Engineer: The target is a transglutaminase-like domain-containing protein from Poribacteria bacterium, possibly just one domain of it.

Target sequence: MREFLRETCFCDHSHPLIRSIVEEIFEGAGDEVEIAIRAFEWVRDQVLYRFDYWAVKASETARKRQGMCANKANLQVALLRAAGVPAGYHLMRIRKEVLKPVAEPTLYRLTRPVTLHVFCSVFLNGRWVSADATVDGRLYRAAYAGRPGWSYVKWDGSFDYEIDRSFVVEDLGIHADIDELLATPPRFLNDELLRRANLHIEQLLSGVGISL

Starting minibinder: FIEGMTPAEMVRYARENIETIQMVLAADILEKLFKIAKERGDKELENQAEEIVKAFRDVLERQ

Folding the sequences together gives this model.
């Protein structure tokens, strides 16, 4: 369990900004389950889903208040570890179809059929529990309400909060350190690509309020 | 950059540069090629654009 509490280069949970957030959001929490719920809710809904580079420290994601699955997972792990709660990176290979509702259509056609998904798992009451905080409430309503993929429900730490398993090709398990993965970005990522991909998300969100 | 290219020039450029082309530029080319193919009813151009999509994904699989 010590390895699931450690600081790494990208999981920089001793950074003053991370410590400040920990003090704010966990004030008065009575146990590790309550800490896990608060971290999950804060990351899910206060850190907006946006495509970003992979080589981003948890403190930088916290400053930006936005990131993609690996960025949000890394920040959630950092918050939990800073509070003394063991947390790790859960890796899955997933079918790209789960991303279709949020992907710019032409970029989607060019994407690999199977891609990597990273989310946080937390060790509560003697077991690992999935706490996938990827999709915020606005994005859920714009892209996933009424579609398979991500849910948007209350999480109490007692059940696995995950993507729909019908999209999972391979569960790669829980890892304590993904710095090597984060440091090895896809070659195609650049500012122009991120701008185009995130413009599409902004356009989806400007249509929020459409009842389906 | 692709402003002023004919569809044939866009196809040739993508084919000749498939190993190194940035994804965002490939997306711009393909978006234009599919639009032109639809507007003209040009099945050959559509097939060429689809082959470029497959070729680009094959490059990604090798990385």
């Amino acid at each position: 369990m010590r390895e699931f509490l450690r600081e790494t280069c990208f999981c920089d949970h001793s950074h003053p900004l991370i410590r400040s957030i920990v003090e704010e959001i966990f004030e008065g929490a009575g146990d590790e389950v309550e800490i896990a719920i608060r971290a999950f809710e804060w990351v899910r809904d206060q850190v907006l889903y946006r495509f970003d580079y992979w080589a981003v420290k948890a403190s930088e994601t916290a400053r930006k208040r936005q990131g993609m699955c690996a960025n949000k997972a890394n920040l959630q792990v950092a918050l939990l570890r800073a509070a003394g709660v063991p947390a790790g990176y859960h890796l899955m290979r997933i079918r790209k179809e789960v991303l279709k509702p949020v992907a710019e259509p032409t970029l989607y056609r060019l994407t690999r059929p199977v891609t990597l998904h990273v989310f946080c798992s937390v060790f509560l009451n003697g077991r690992w529990v999935s706490a996938d905080a990827t999709v915020d409430g606005r994005l859920y309503r714009a892209a996933y309400a009424g579609r398979p993929g991500w849910s948007y429900v209350k999480w109490d730490g007692s059940f696995d909060y995950e993507i729909d398993r019908s999209f999972v090709v391979e569960d790669l398990g829980i890892h304590a350190d993904i710095d090597e993965l984060l440091a090895t970005p896809p070659r195609f990522l650049n500012d122009e690509l991120l701008r185009r991909a995130n413009l599409h998300i902004e356009q989806l969100l400007s249509g929020v309020g459409i009842s389906l | 950059f692709i402003e002023g290219m004919t569809p044939a020039e866009m196809v040739r450029y993508a084919r000749e540069n498939i190993e190194t082309i940035q994804m965002v530029l490939a997306a711009d080319i393909l978006e234009k090629l599919f639009k032109i193919a639809k507007e003209r009813g040009d099945k050959e151009l559509e097939n060429q654009a689809e082959e470029i999509v497959k070729a680009f994904r094959d490059v990604l699989e090798r990385q």

Analyst: All structures and outcomes here are predictions, with no measured affinities behind them.

Engineer: Up, down or flat: how does the binder's A26L and F34E variant affect predicted binding?

Analyst: Up. In the binder's second helix, A26 only grazes the target's L110, whereas leucine rests against it. Glutamate at 34 trades nonpolar contact with the target's R109 for a salt bridge. Either could account for the gain, and both enter the template, our best design so far.

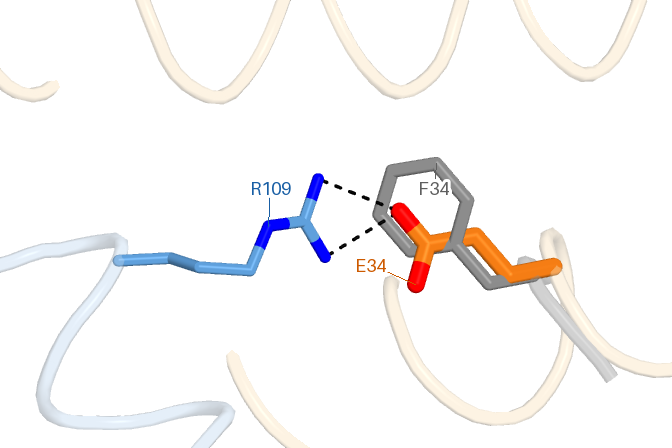
F34E beside the target's R109, with the old side chain gray, the new one orange and target residues blue. Only one of the repeated predictions is pictured each time, with dashes for its possible hydrogen bonds; the discussion ignores those that don't recur across predictions.

Engineer: Is the E34S variant predicted to bind worse?

Analyst: No, better. Serine gives up the salt bridge to the target's R109 and makes no lasting contact, so that bridge appears dispensable. The binder's R57 picks up contact with the target's L110, but the contacts don't clearly explain the gain. S34 stays.

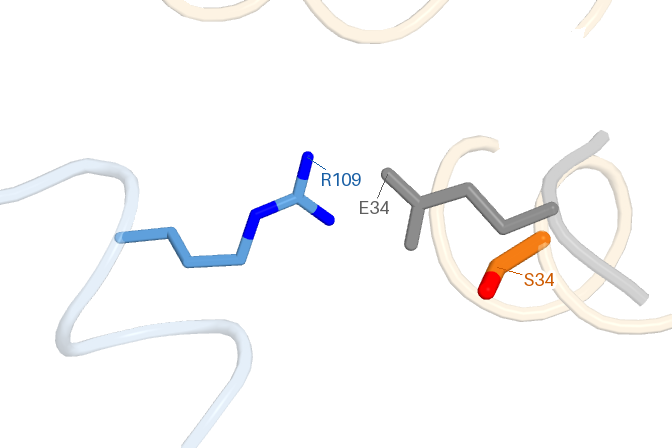
E34S beside the target's R109.

Engineer: Statement: F56Y would impair predicted recognition of the target. True?

Analyst: Not true; it would improve. Both rings lie against the target's L110 from the binder's third helix. Tyrosine keeps the aromatic surface and adds a hydroxyl, but no new hydrogen bond to the target appears, so the cause is unclear. Y56 joins the template.

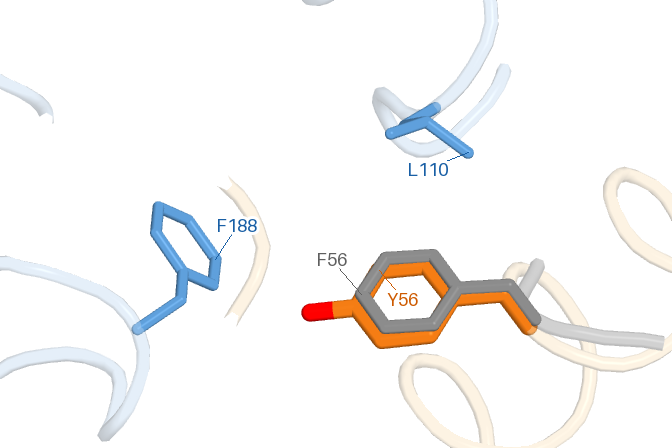
F56Y with the target's L110 and F188.

Engineer: Which way does Y56M move predicted binding?

Analyst: Sharply down. Methionine still reaches the target's L110, but the binder's M23 and A27 lose the target's L107 and T106, respectively. A rigid ring may support the neighboring helix in a way a flexible chain cannot. Y56 stays.

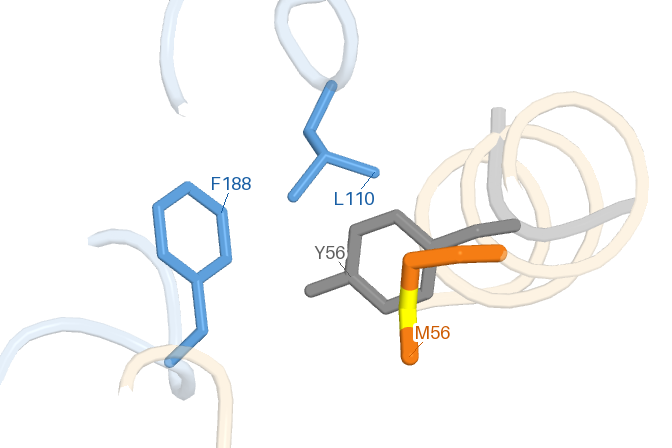
Y56M with the target's L110 and F188.

Engineer: Is E31I expected to bind worse?

Analyst: Yes, worse. In the second helix, E31 forms a salt bridge with the target's R196, while lying near its like-charged E104. Isoleucine removes both interactions and touches the target's T106 instead. That exchange seems unfavorable here, and the template keeps E31.

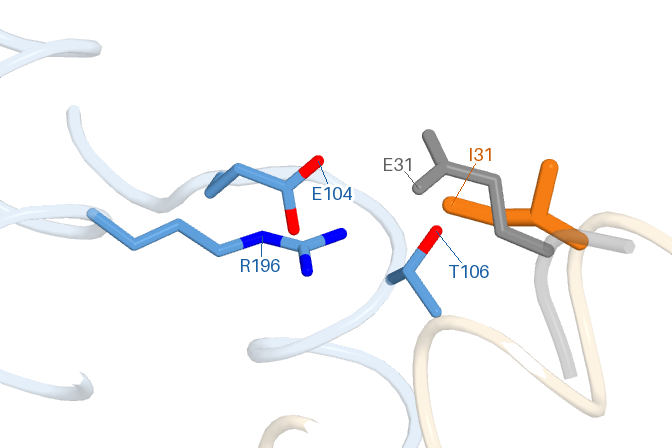
E31I among the target's E104, T106 and R196.

Engineer: M23F would impair modelled recognition. True?

Analyst: True, severely. The binder's M23 nestles among the target's L107, L110, F188 and L193. Phenylalanine loses F188 and reaches toward T106, E192 and R196 as the whole binder shifts, breaking the salt bridge from its D28. This hydrophobic patch probably suits a pliable side chain better than a stiff ring. M23 remains.

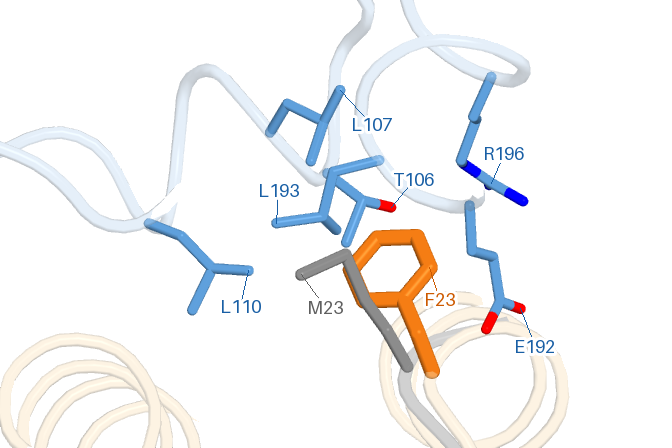
M23F with the target's T106, L107, L110, E192, L193 and R196, the old binder laid onto the new pose.

Engineer: Up, down or flat for predicted binding with L60V?

Analyst: Down. Late in the third helix, L60 touches the target's R112 and F188 and makes a backbone hydrogen bond with R112. Valine retains only the nonpolar contact with R112, probably being too short to span both residues. The template keeps leucine.

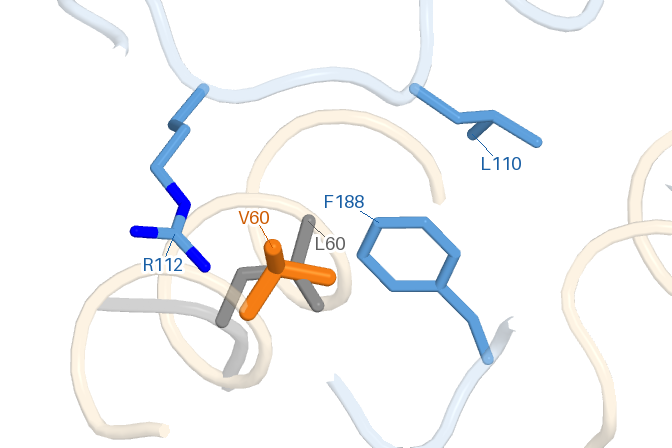
L60V with the target's L110, R112 and F188.

Engineer: Is the Y56A and L60Y variant predicted to bind worse?

Analyst: Yes, far worse. Alanine at 56 hardly reaches the target's L110. Tyrosine at 60 meets L110 and F188 but lets go of R112, and the binder's M23 loses L110. A ring at 60 apparently cannot stand in for one at 56, though the two effects can't be separated. Neither is kept.

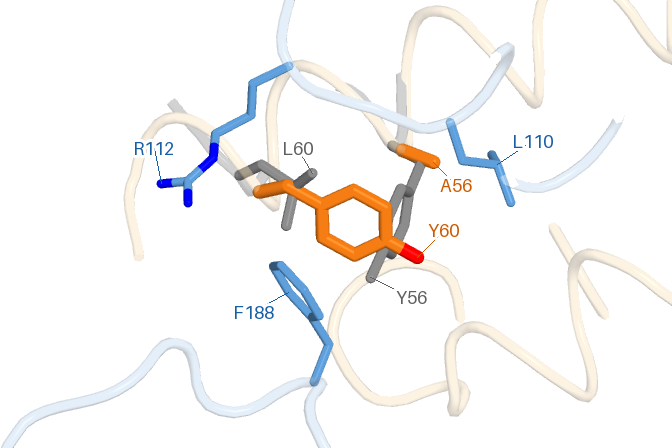
Y56A and L60Y with the target's L110, R112 and F188.

Engineer: Statement: D28Y with E61Y would impair predicted recognition. True?

Analyst: True. The binder's D28 pairs with the target's R196, despite the like-charged E192 nearby, while tyrosine merely brushes R196. At the binder's end, E61 skims the target's R112 and P113, and tyrosine makes no lasting contact. The lost salt bridge is a plausible cause, but either replacement could matter. Both are dropped.

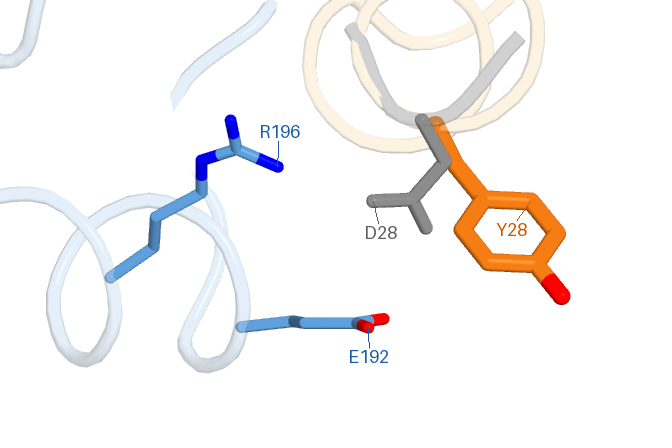
D28Y between the target's E192 and R196.

Engineer: How does E19T with V24E affect predicted binding?

Analyst: It goes far down, and the variant has no reliable placement on the target. In the template, loop residue E19 makes no consistent contact, while V24 lies against the target's E192 and L193. Putting a negative charge beside an acid and a leucine is the likelier problem, though it isn't isolated. The template stands.

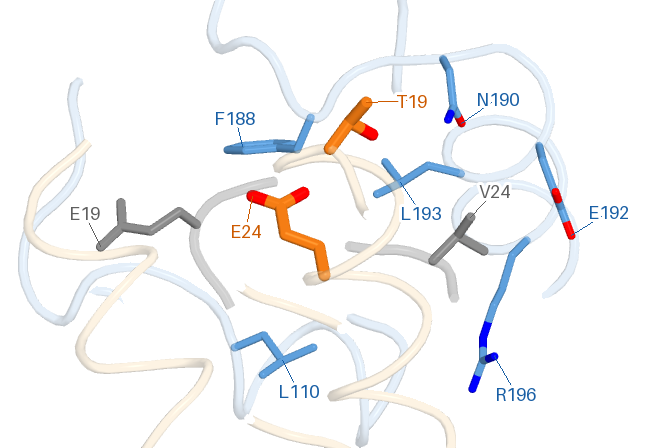
V24E and E19T laid onto the earlier design's pose, with the target's L110, F188, N190, E192, L193 and R196.

Engineer: Is Y56K expected to bind worse?

Analyst: Yes, much worse. Lysine's chain still touches the target's L110, but the binder's M23 loses L107, its R57 loses a hydrogen bond to the R109 backbone, and its L60 loses nonpolar contact with R112. As with methionine, touching L110 seems insufficient without the ring. Y56 remains.

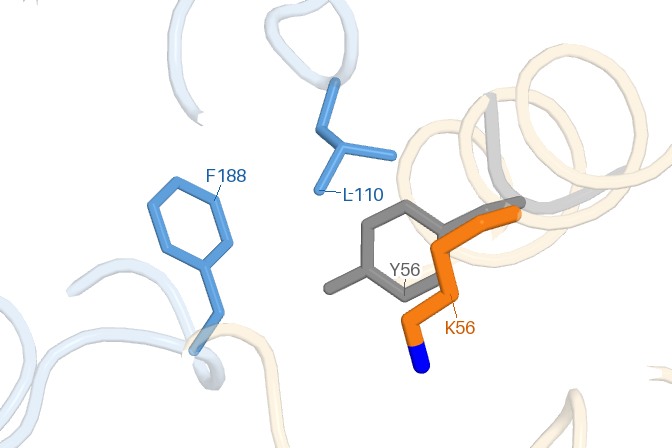
Y56K with the target's L110 and F188.

Engineer: Q22P would impair computed recognition. True?

Analyst: Not true; it stays about steady. In the loop before the second helix, Q22 hydrogen-bonds to the target's N190, and proline makes no lasting contact. That bond may contribute little, or proline's stiffness may offset its loss. With no gain, Q22 stays.

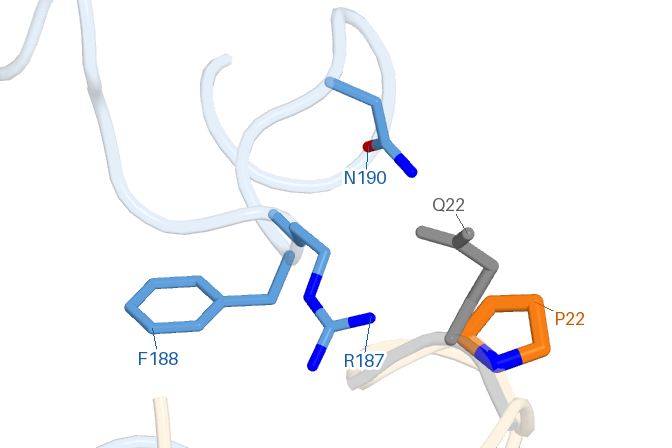
Q22P near the target's R187, F188 and N190.

Engineer: Up, down or flat: what is predicted for A27W with E31L?

Analyst: Flat. The binder's A27 touches just the target's T106, while tryptophan also covers E104, L107, L193 and R196. However, leucine at 31 forfeits the R196 salt bridge and only grazes T106, and the binder's M23 loses L107. Gains and losses may cancel. Neither replacement is adopted.

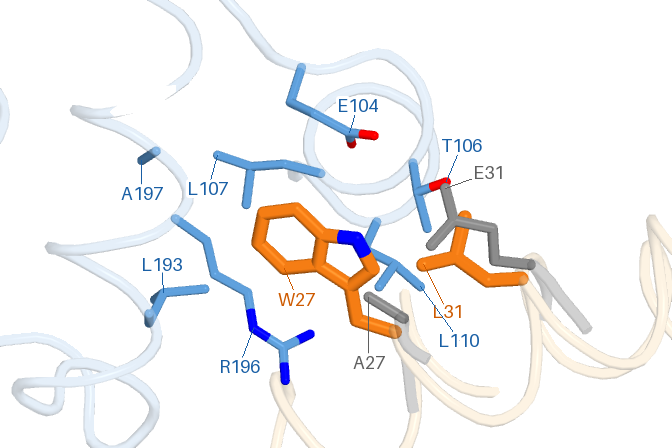
A27W and E31L with the target's E104, T106, L107, L110, L193 and R196.

Engineer: Is L26R with R57L predicted to bind worse?

Analyst: Yes, far worse. Arginine at 26 still touches the target's L110 but brings charge to a hydrophobic spot. Leucine at 57 escapes the like charge of the target's K96 and meets L110, yet loses the hydrogen bond to the R109 backbone. The binder's V53 also loses L110. Either replacement could be responsible, and both are discarded.

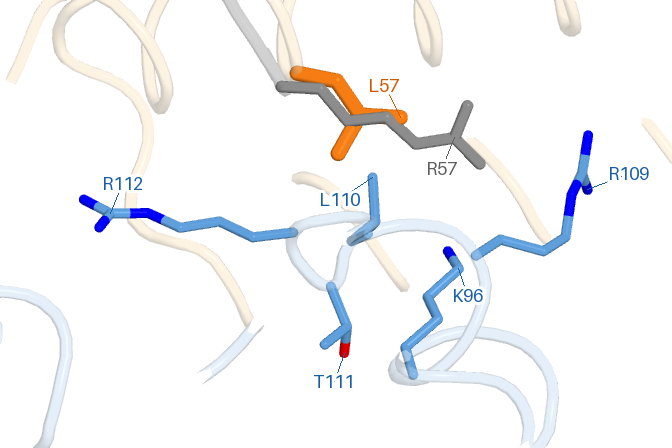
R57L with the target's K96, R109, L110, T111 and R112.

Engineer: Statement: V24I with E31R would impair predicted recognition. True?

Analyst: Not true; it holds about level. Isoleucine keeps valine's contacts with the target's E192 and L193 and adds R196. Arginine at 31 turns the R196 salt bridge into a meeting of like charges. Either the extra contact compensates, or that bridge matters less than E31I suggests. The template is unchanged.

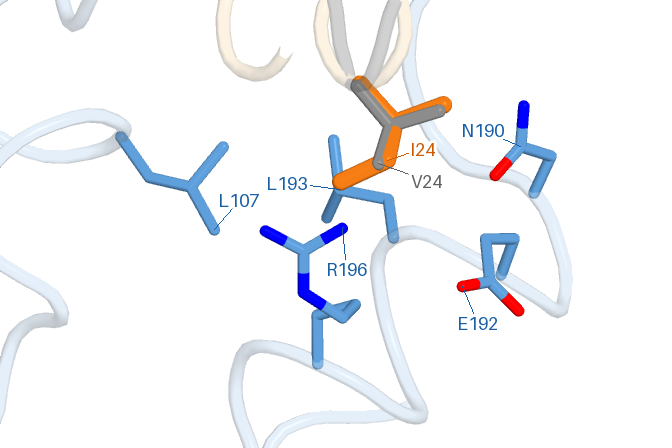
V24I with the target's L107, N190, E192, L193 and R196.

Engineer: Which way does predicted binding go with A27Y?

Analyst: Down. Tyrosine keeps alanine's contact with the target's T106, adds L107 and R196, and hydrogen-bonds to E104. But the binder's M23 loses L107, its E31 loses the R196 bridge, and its V53 loses L110. As with tryptophan, a large ring here seems to gain contacts at its neighbors' expense. A27 stays.

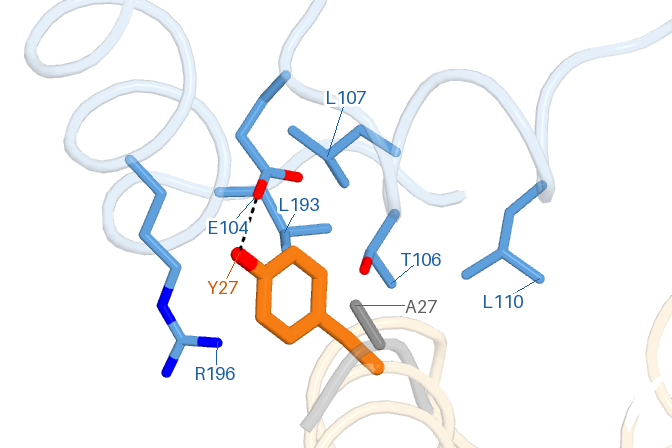
A27Y with the target's E104, T106, L107, L110, L193 and R196.

Engineer: Is E61F expected to bind worse?

Analyst: Yes, far worse. The binder's E61 only skims the target's R112 and P113, and phenylalanine only skims R112. So small a change in contacts doesn't explain so large a drop. E61 is retained.

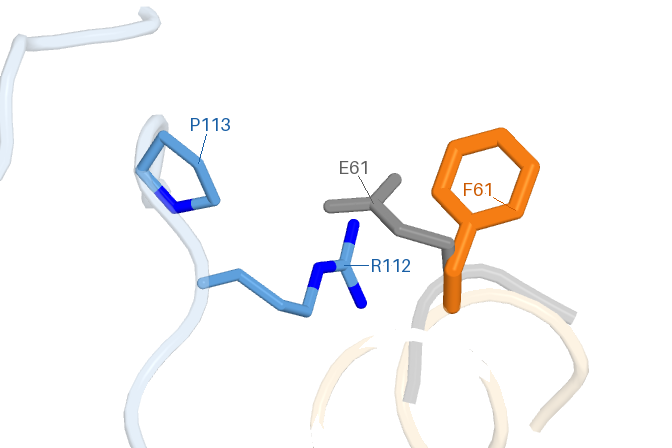
E61F near the target's R112 and P113.

Engineer: V24A with E31L would impair modelled recognition. True?

Analyst: True, greatly. Alanine gains a backbone hydrogen bond with the target's R196 but gives up valine's contacts with E192 and L193. Leucine at 31 again loses the R196 salt bridge and just brushes T106. E31L is tolerated alongside A27W, so the smaller residue at 24 may add to the cost, though this pair can't establish that. Neither is kept.

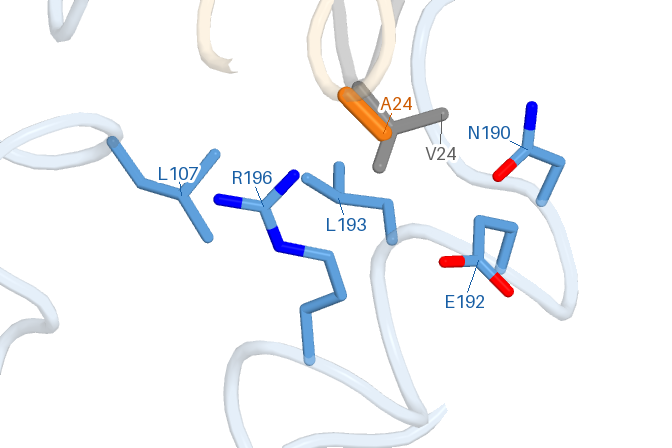
V24A with the target's L107, N190, E192, L193 and R196.

Engineer: Which design comes out best overall?

Analyst: The one carrying A26L, F34S and F56Y. It is predicted to bind far better than the start, with a confidently modelled interface.

Final sequence: FIEGMTPAEMVRYARENIETIQMVLLADILEKLSKIAKERGDKELENQAEEIVKAYRDVLERQ

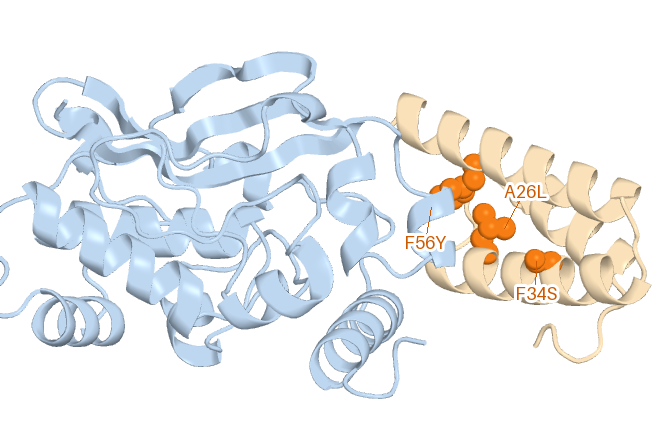
The final complex, target pale blue and binder pale orange, with side chains that differ from the start as orange spheres.

Engineer: What does this target want from a binder?

Analyst: The predictions favor nonpolar cover for the target's L107, L110, F188 and L193. On the binder, that means flexible methionine at 23, an aromatic ring at 56, preferably tyrosine, and leucine at 60. Valine or isoleucine at 24 and leucine at 26 also fit, on evidence from paired replacements, while L30 and V53 help surround the target's L110.

Around that core, the favored design pairs its D28 and E31 with the target's R196, and its E50 and R57 with the side chain and backbone of R109, respectively. Small residues suffice at binder positions 27 and 34.

The predictions argue against losing the ring at 56, shortening 60, or putting phenylalanine at 23, tyrosine at 27, isoleucine at 31 or an aromatic at 61. More tentatively, they disfavor charge at 24 or 26 and shrinking 24. Added contacts offer no predicted benefit here when existing ones are displaced.